Biochemist: The target is an MmcQ/YjbR family DNA-binding protein from Actinomycetota: MKPGEALDHALAKPGAWPDEPWEGDTVAKVDAKIFCFGGARTVGVKCGVTREEADEWLRAYPQDAAVMPYIGRNGWNTLTMGGAISDEEILEAIDTSYRLVVEKLPKSRRPAGWEG

The starting antibody Fv, numbered sequentially along each chain, is: VH: EVQLVQSGAEVKKPGESLKISCKGSGYSFTSSWIGWVRQMPGKGLEWMGIIFLDVDLTRYSPSFQGQVTISADKSITTAYLQWSSLKASDTAMYYCARLAVLSFFWSFDLWGQGTLVTVSS VL: DIVMTQTPLSSPVTLGQPASISCRSSQSLLDLGINSGLSWLQQRPGQPPRLLIYEASNRFSGVPDRFSGSGAGTDFTLKISRVEAEDVGVYYCMQTLPLPDTFGGGTKVEIK

Here is the predicted structure of the unmutated complex.
């Protein structure tokens, strides 16, 4: 997968918008919350409600999935693109992260069409 | 210009409370993560903890858990470090710093000027 | 916690001569085969720290090319190819991979 394709997928989600909180990197946000960190060869995504749930990725892809620094305790992983994780699985992980983040928003702040 | 500006020096007595501030400007403060670092006189740097402004989440070094409170007010782009009861051993310089993700290389790329806190009877 | 050990404690150097600072971590800092979160900071007298090197070897914006970082895993080095008067200060390595973040004890560079 090319570096821009994962971010383009994230930004196509309902209510998604790009932010650049530090020089050189773009994040995808919904409302005021990050759901996808975009990197050159990696994405940062919430893979589970719990760390235990997200750890399944580390067991399946020990060379391409890791606990995300600082916020990994809350189910966030770093996933390496172009390795053992297929492009389709990367896009699905972004979709999962989006859903998990939106589900924590008050119903009034959830974008129209967020479920579909 | 992107900067972190800290509140001024403080002289306090043991047992007093204190809240010092770190104001960000020139960038998206609500998307930034602010860490606090202590430097005791003549000593090295110690990480105290960090606040994640976009999720209202705070993490502390085990050495500082329960000793201080880190907080933020997003409406004025300001992070805080707070003591309920100061000790003489809290005498130190306190820095705030922004944690940046430089293509997933997590680094403190922007530092405040420091706030000197002196606690003596 | 990861312990970061710096040597030497003090490095007096003649102007124009090289300086070399070592940092050793108690655990490997390799994550996914990458040296994530190893930084070098400079603290000039009376000033806040500033970032010099991230990811062990990448110079931060505005840092002169006489500063270079190298190393991987547990052993890291900061080199100053030709020490200038403005390079006086204390240098710290820092890891930001697992919490808590930890610093080396610092190396004072001074002109002899």
């Amino acid at each position: 997968m090319k570096p821009g394709e994962a971010l383009d997928h994230a930004l196509a989600k309902p209510g998604a918008w790009p932010d650049e909180p530090w020089e050189g990197d773009t994040v995808a946000k919904v409302d005021a919350k990050i759901f996808c960190f975009g990197g050159a060869r990696t994405v940062g995504v919430k893979c589970g409600v719990t760390r235990e749930e997200a750890d399944e990725w580390l067991r399946a892809y020990p060379q391409d999935a890791a606990v995300m620094p600082y916020i990994g305790r809350n189910g966030w992983n770093t996933l390496t693109m172009g390795g053992a994780i297929s492009d389709e699985e990367i896009l699905e992980a972004i979709d999962t992260s989006y859903r998990l983040v939106v589900e924590k928003l008050p119903k009034s702040r959830r974008p129209a069409g967020w479920e579909g | 210009e992107v900067q972190l500006v800290q509140s001024g020096a403080e002289v306090k007595k043991p047992g007093e409370s204190l809240k010092i501030s770190c104001k960000g400007s020139g960038y998206s403060f609500t998307s930034s993560w602010i860490g606090w670092v202590r430097q005791m006189p003549g000593k090295g740097l110690e990480w105290m903890g960090i606040i994640f402004l976009d999720v209202d989440l705070t993490r502390y070094s085990p050495s500082f858990q329960g000793q201080v409170t880190i907080s933020a007010d997003k409406s004025i782009t300001t992070a805080y470090l707070q003591w309920s009861s100061l000790k003489a051993s809290d005498t130190a310089m306190y820095y705030c710093a922004r944690l940046a993700v430089l293509s997933f290389f997590w680094s403190f790329d922007l530092w405040g000027q420091g706030t000197l806190v002196t606690v003596s009877s | 916690d990861i312990v970061m050990t710096q040597t030497p404690l003090s490095s007096p150097v003649t102007l124009g001569q090289p300086a070399s600072i070592s940092c050793r971590s108690s655990q490997s800092l390799l994550d996914l085969g990458i040296n994530s979160g190893l930084s070098w900071l400079q603290q000039r007298p009376g000033q806040p720290p500033r970032l010099l090197i991230y990811e062990a070897s990448n110079r931060f914006s505005g840092v002169p090319d006489r500063f270079s970082g190298s190393g991987a895993g547990t052993d890291f080095t900061l080199k100053i190819s030709r020490v200038e008067a403005e390079d006086v200060g204390v240098y710290y390595c820092m890891q930001t991979l697992p919490l808590p973040d930890t610093f080396g004890g610092g190396t004072k560079v001074e002109i002899k």

Structural biologist: Every structure and outcome here is predicted by computation, with no binding measurements behind it.

Biochemist: Writing H: and L: for the antibody's heavy and light chains, and leaving target residues unprefixed, what does H:R98W do?

Structural biologist: It is strongly disfavored by the calculation. H:Arg98 in CDR-H3 only grazes Pro21, which hardly explains the penalty, and the tryptophan candidate cannot be placed reliably on the target.

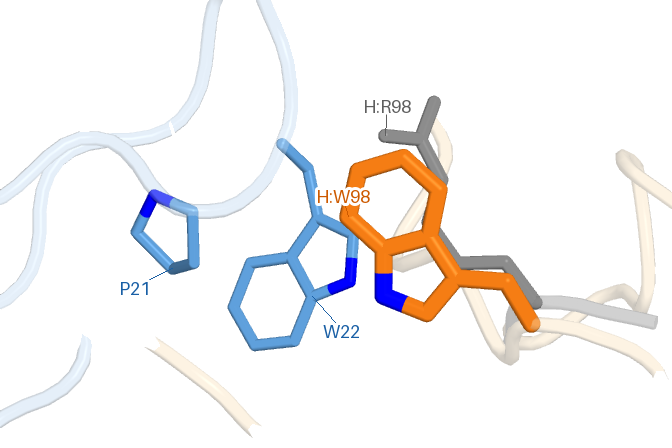
H:R98W beside target Pro21 and Trp22, with the old side chain gray, the new one orange and target residues blue. Each close-up shows one of several predicted models, with close polar atoms joined by dashes; some don't hold up in repeat predictions, and the text doesn't count them.

Biochemist: What about H:L102D, in the same loop?

Structural biologist: This too is strongly disfavored. H:Leu102 brushes Glu23 and Asp25, so an aspartate might be repelled by those acids, though there is no trustworthy model of the resulting complex.

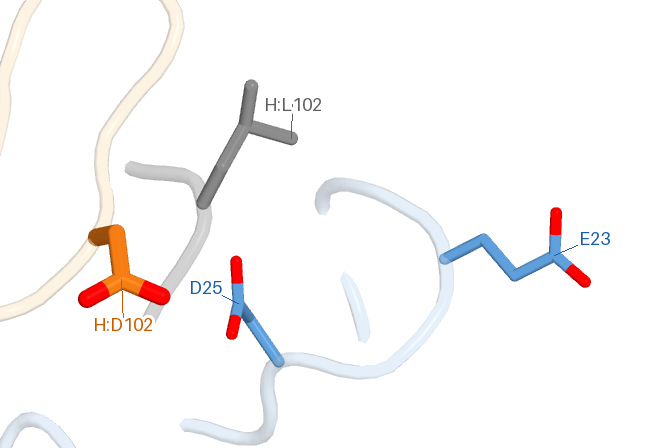
H:L102D near target Glu23 and Asp25.

Biochemist: And H:W106V?

Structural biologist: The calculation disfavors it. H:Trp106 in CDR-H3 lies against Met68, Pro69 and Tyr70. Valine probably cannot cover that much surface, but this candidate's placement is uncertain.

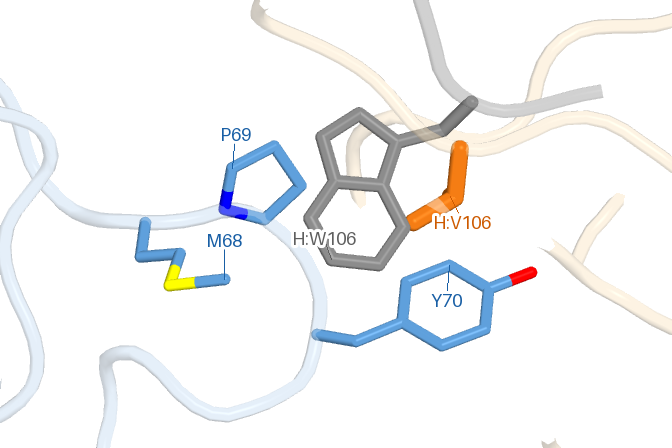
H:W106V with target Met68, Pro69 and Tyr70.

Biochemist: How does H:W106V+L:L99V compare with the start?

Structural biologist: It comes out about level, so the start remains the incumbent. H:Val106 keeps Pro69 and Tyr70 but loses Met68, while L:Val99 in CDR-L3 meets Tyr70 as leucine does. These contacts don't explain why the second mutation offsets the first.

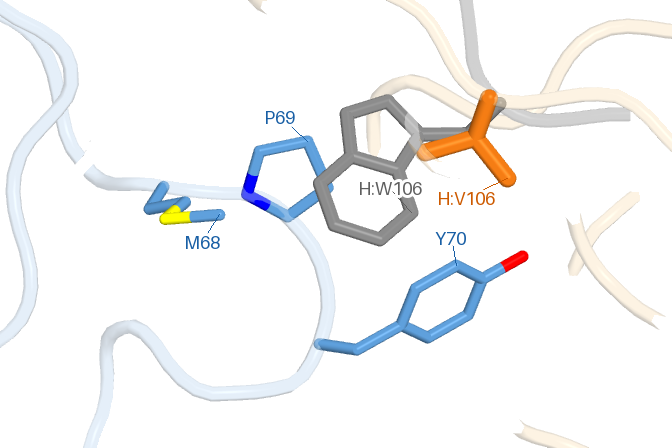
H:W106V in the paired candidate, with target Met68, Pro69 and Tyr70.

Biochemist: What happens with H:V101F+L:D31Y?

Structural biologist: The pair is favored and becomes the incumbent. In CDR-L1, L:Asp31 scarcely reaches Ala66 and Val67, whereas tyrosine rests against Ala66, Pro69 and Thr78 and hydrogen-bonds to Thr78 and the Val67 backbone. In CDR-H3, H:Phe101 keeps valine's packing against Trp22 but loses its backbone hydrogen bond. Tyrosine's ring and hydroxyl seem suited to that partly polar patch, though neither mutation can be credited alone.

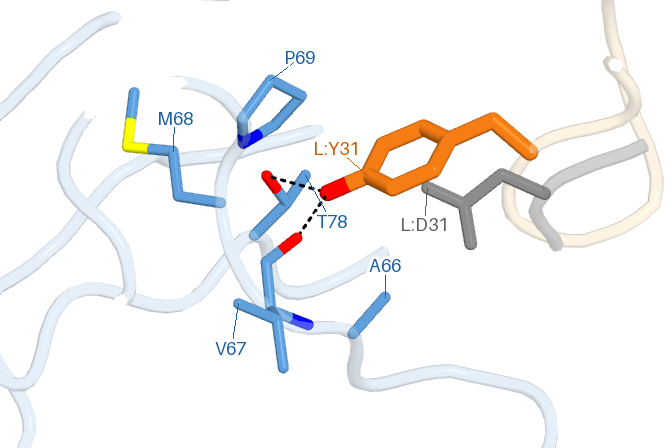
L:D31Y among target Ala66, Val67, Met68, Pro69 and Thr78.

Biochemist: And H:F104D on top of that?

Structural biologist: The calculation favors it, and it is carried forward. H:Phe104 in CDR-H3 contacts only Thr42. Aspartate nestles along Gly39 through Thr42, hydrogen-bonding to the backbones of Ala40, Arg41 and Thr42 and to the Thr42 side chain, and forming a salt bridge with Arg41. This stretch probably offers hydrogen-bond donors that a carboxylate can use and a phenyl ring cannot.

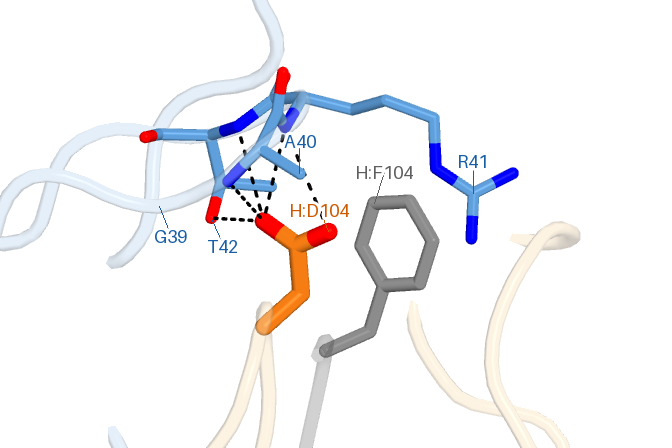
H:F104D with target Gly39, Ala40, Arg41 and Thr42.

Biochemist: What does H:V55E do?

Structural biologist: It makes little difference and is not kept. In CDR-H2, valine's glancing contacts with Lys33 and Ile71 give way to equally faint ones with Asn74 and Trp76.

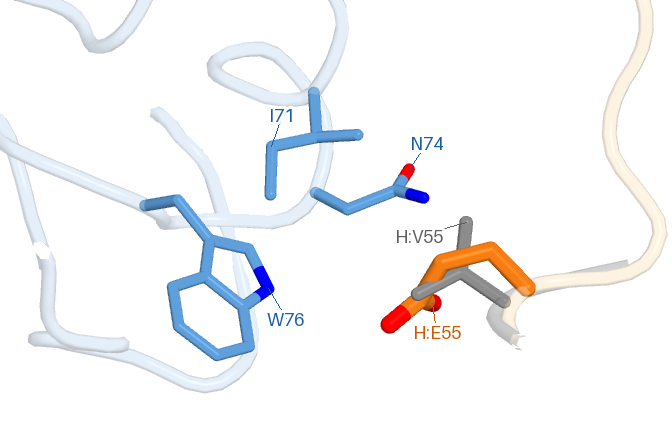
H:V55E near target Ile71, Asn74 and Trp76.

Biochemist: How about H:F105Q+L:L32T?

Structural biologist: That candidate is disfavored. Glutamine gives up the contact between H:Phe105 in CDR-H3 and Pro69. L:Leu32 in CDR-L1 spans Asp64, Ala65, Ala66, Thr78 and Thr80, while threonine packs only against Ala66 and hydrogen-bonds to Thr80. The new bonds apparently fail to repay the combined loss of packing.

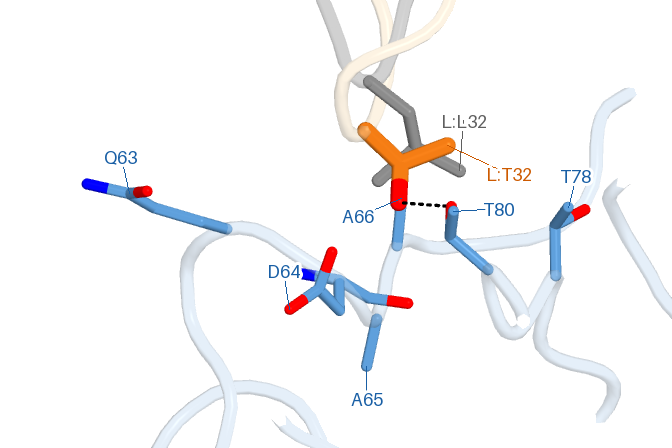
L:L32T with target Asp64, Ala65, Ala66, Thr78 and Thr80.

Biochemist: And H:S103R+L:L32S?

Structural biologist: The calculation disfavors this pair as well. Serine merely skims the patch that L:Leu32 covers. In CDR-H3, H:Arg103 keeps the backbone hydrogen bond to Ala40 and adds one to Asp25, but brings positive charge near Arg41. Repulsion, lost packing or both could be responsible.

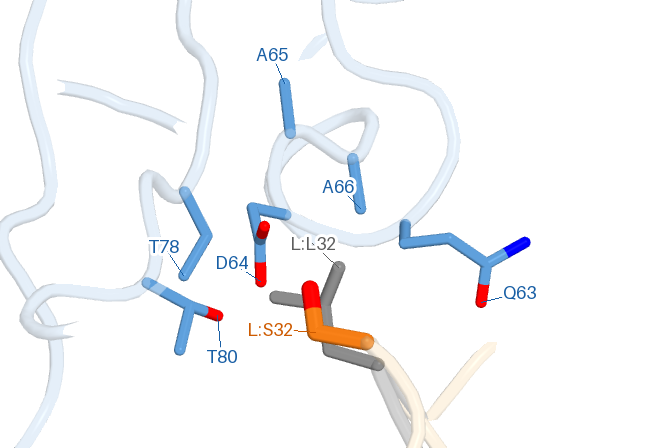
L:L32S with target Gln63, Asp64, Ala66, Thr78 and Thr80.

Biochemist: What comes of H:A100L+H:D104R?

Structural biologist: It is heavily disfavored. H:Leu100 in CDR-H3 adds Pro21 to alanine's contact with Trp22, but H:Arg104 loses the aspartate's whole network, and the bond from H:Ser103 to Ala40 goes too. A long cation likely suits that site poorly, although the leucine may share the blame.

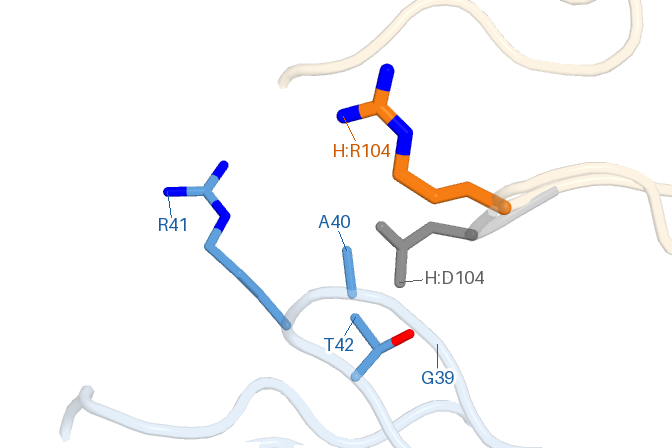
H:D104R with target Gly39, Ala40, Arg41 and Thr42.

Biochemist: What about H:W33I+L:D101L?

Structural biologist: It is neither favored nor disfavored, so the incumbent stays. H:Trp33 in CDR-H1 touches Phe37, Tyr70 and Ile71, and isoleucine retains only Tyr70. In CDR-L3, leucine forfeits the hydrogen bond from L:Asp101 to Tyr70. New packing elsewhere, including H:Ile50 against Tyr70 and H:Leu57 against Ile71, may compensate.

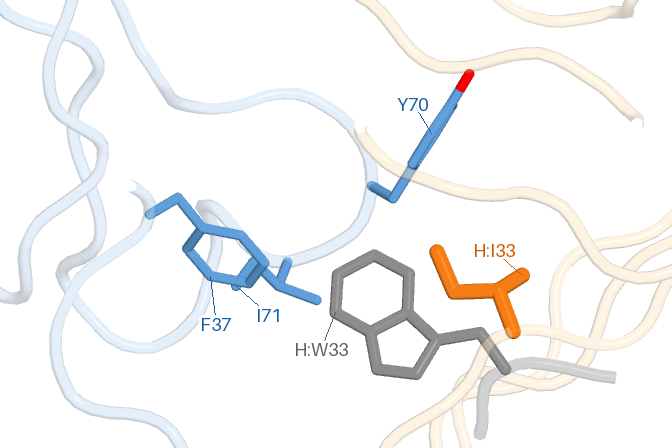
H:W33I beside target Phe37, Tyr70 and Ile71.

Biochemist: How does H:Y27E+H:V55L fare?

Structural biologist: Favored by the calculation, it becomes the incumbent. H:Leu55 settles against Ile71, which valine only grazes, plausibly because it has longer nonpolar reach. Neither tyrosine nor glutamate at H:27 in CDR-H1 holds a consistent target contact here, although nearby H:Ser31 gains packing against Lys29. The two contributions cannot be separated.

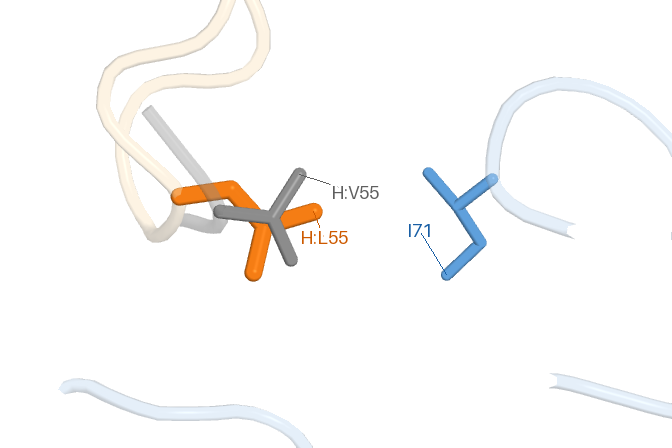
H:V55L beside target Ile71.

Biochemist: And L:P98Q+L:D101L?

Structural biologist: The calculation favors it, and both CDR-L3 mutations are kept. L:Gln98 lightly touches Tyr70, where proline has no lasting contact, while L:Leu101 loses the aspartate's hydrogen bond and most of its packing there. That doesn't explain the gain. The effect may be indirect, since H:Val2 and H:Ser28 now engage Glu20, and H:Asp54 hydrogen-bonds to the Ile34 backbone.

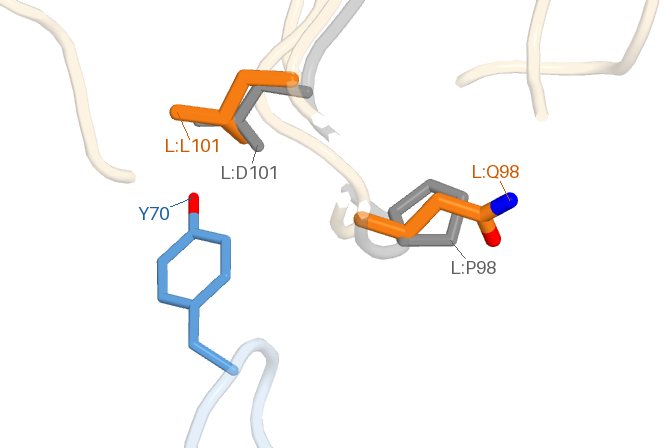
L:P98Q+L:D101L around target Tyr70.

Biochemist: What does H:W33F+H:F101L do?

Structural biologist: It is strongly disfavored. H:Phe33 keeps Phe37 but loses Tyr70 and Ile71. In the incumbent, H:Phe101 lies across Phe37, Gly38 and Gly39, with a backbone hydrogen bond to Thr26, and leucine retains only Phe37. Both sites plausibly benefit from broad, flat side chains.

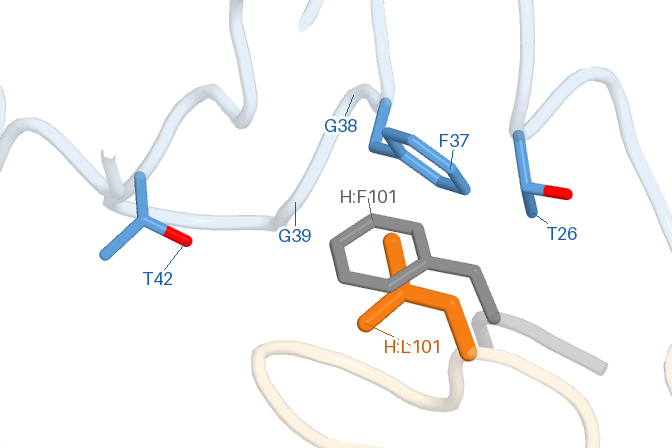
H:F101L with target Thr26, Phe37, Gly38 and Gly39.

Biochemist: How about H:W106N+L:T96W?

Structural biologist: The calculation disfavors it by a wide margin. H:Trp106 covers Phe37, Met68, Pro69 and Tyr70, whereas asparagine hardly reaches Tyr70. L:Trp96 in CDR-L3 keeps threonine's backbone hydrogen bond to Tyr70 and adds packing, but the antibody shifts on the target. Lost nonpolar surface, added bulk or both may unsettle it.

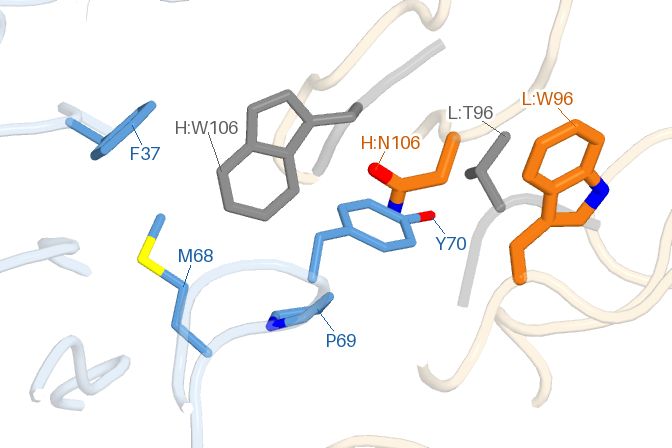
H:W106N+L:T96W with target Phe37, Met68, Pro69 and Tyr70.

Biochemist: And H:W33F+H:F52A?

Structural biologist: Again the candidate is strongly disfavored. H:Phe33 holds only Tyr70 this time, and alanine removes the contacts of H:Phe52 in CDR-H2 with Tyr70 and Ile71. Shrinking both aromatics probably leaves that hydrophobic patch poorly covered.

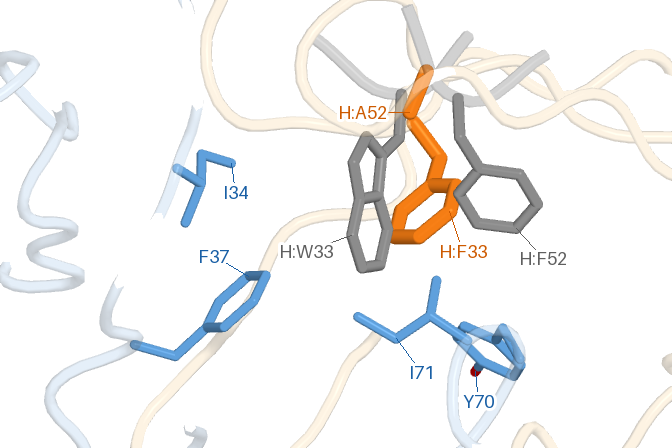
H:W33F+H:F52A with target Ile34, Phe37, Tyr70 and Ile71.

Biochemist: What happens with H:F101Y+L:T96S?

Structural biologist: The result is essentially unchanged, and the incumbent stays. H:Tyr101 keeps Thr26, Phe37 and Gly38, trading contact with Gly39 for a hydrogen bond to Thr42. L:Ser96 preserves the backbone bond to Tyr70. Both conservative changes seem to retain what matters.

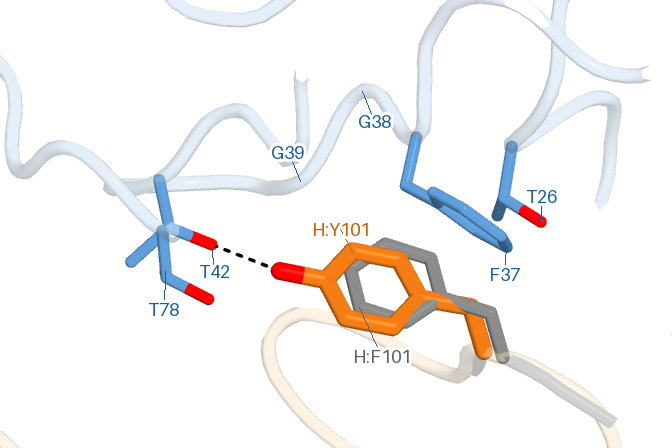
H:F101Y with target Thr26, Phe37, Gly38, Gly39 and Thr42.

Biochemist: Which candidate is best overall?

Structural biologist: The one carrying H:Y27E+H:V55L+H:V101F+H:F104D+L:D31Y+L:P98Q+L:D101L. The calculation strongly favors it over the start, and its interface is predicted with confidence. Its sequence is: VH: EVQLVQSGAEVKKPGESLKISCKGSGESFTSSWIGWVRQMPGKGLEWMGIIFLDLDLTRYSPSFQGQVTISADKSITTAYLQWSSLKASDTAMYYCARLAFLSDFWSFDLWGQGTLVTVSS VL: DIVMTQTPLSSPVTLGQPASISCRSSQSLLYLGINSGLSWLQQRPGQPPRLLIYEASNRFSGVPDRFSGSGAGTDFTLKISRVEAEDVGVYYCMQTLQLPLTFGGGTKVEIK

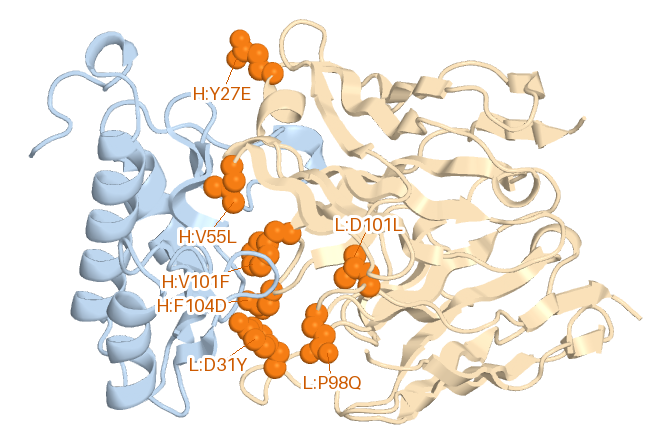
The whole final complex, with the target pale blue, the binder pale orange and side chains that differ from the start as orange spheres.

Biochemist: So what does this target want from a binder?

Structural biologist: The predictions favor aromatic cover over Phe37 and the loop from Met68 to Ile71, supplied by H:Trp33, H:Phe52, H:Phe105 and H:Trp106, with leucines at H:55 and L:99 alongside. They also favor a phenylalanine or tyrosine ring at H:101 over Phe37 and Gly38, tyrosine at L:31 bonding to Val67 and Thr78, and leucine at L:32 around Ala66. The clearest single preference is aspartate at H:104, accepting hydrogen bonds from Ala40 through Thr42.

They argue against arginine at H:103 or H:104 near Arg41, aspartate at H:102 near the target's acids, tryptophan at H:98 and small polar residues at L:32. Shrinking the aromatics that cover the hydrophobic patch is usually disfavored, though some combinations tolerate it. Much of this rests on paired mutations, so each preference may depend on its neighbors.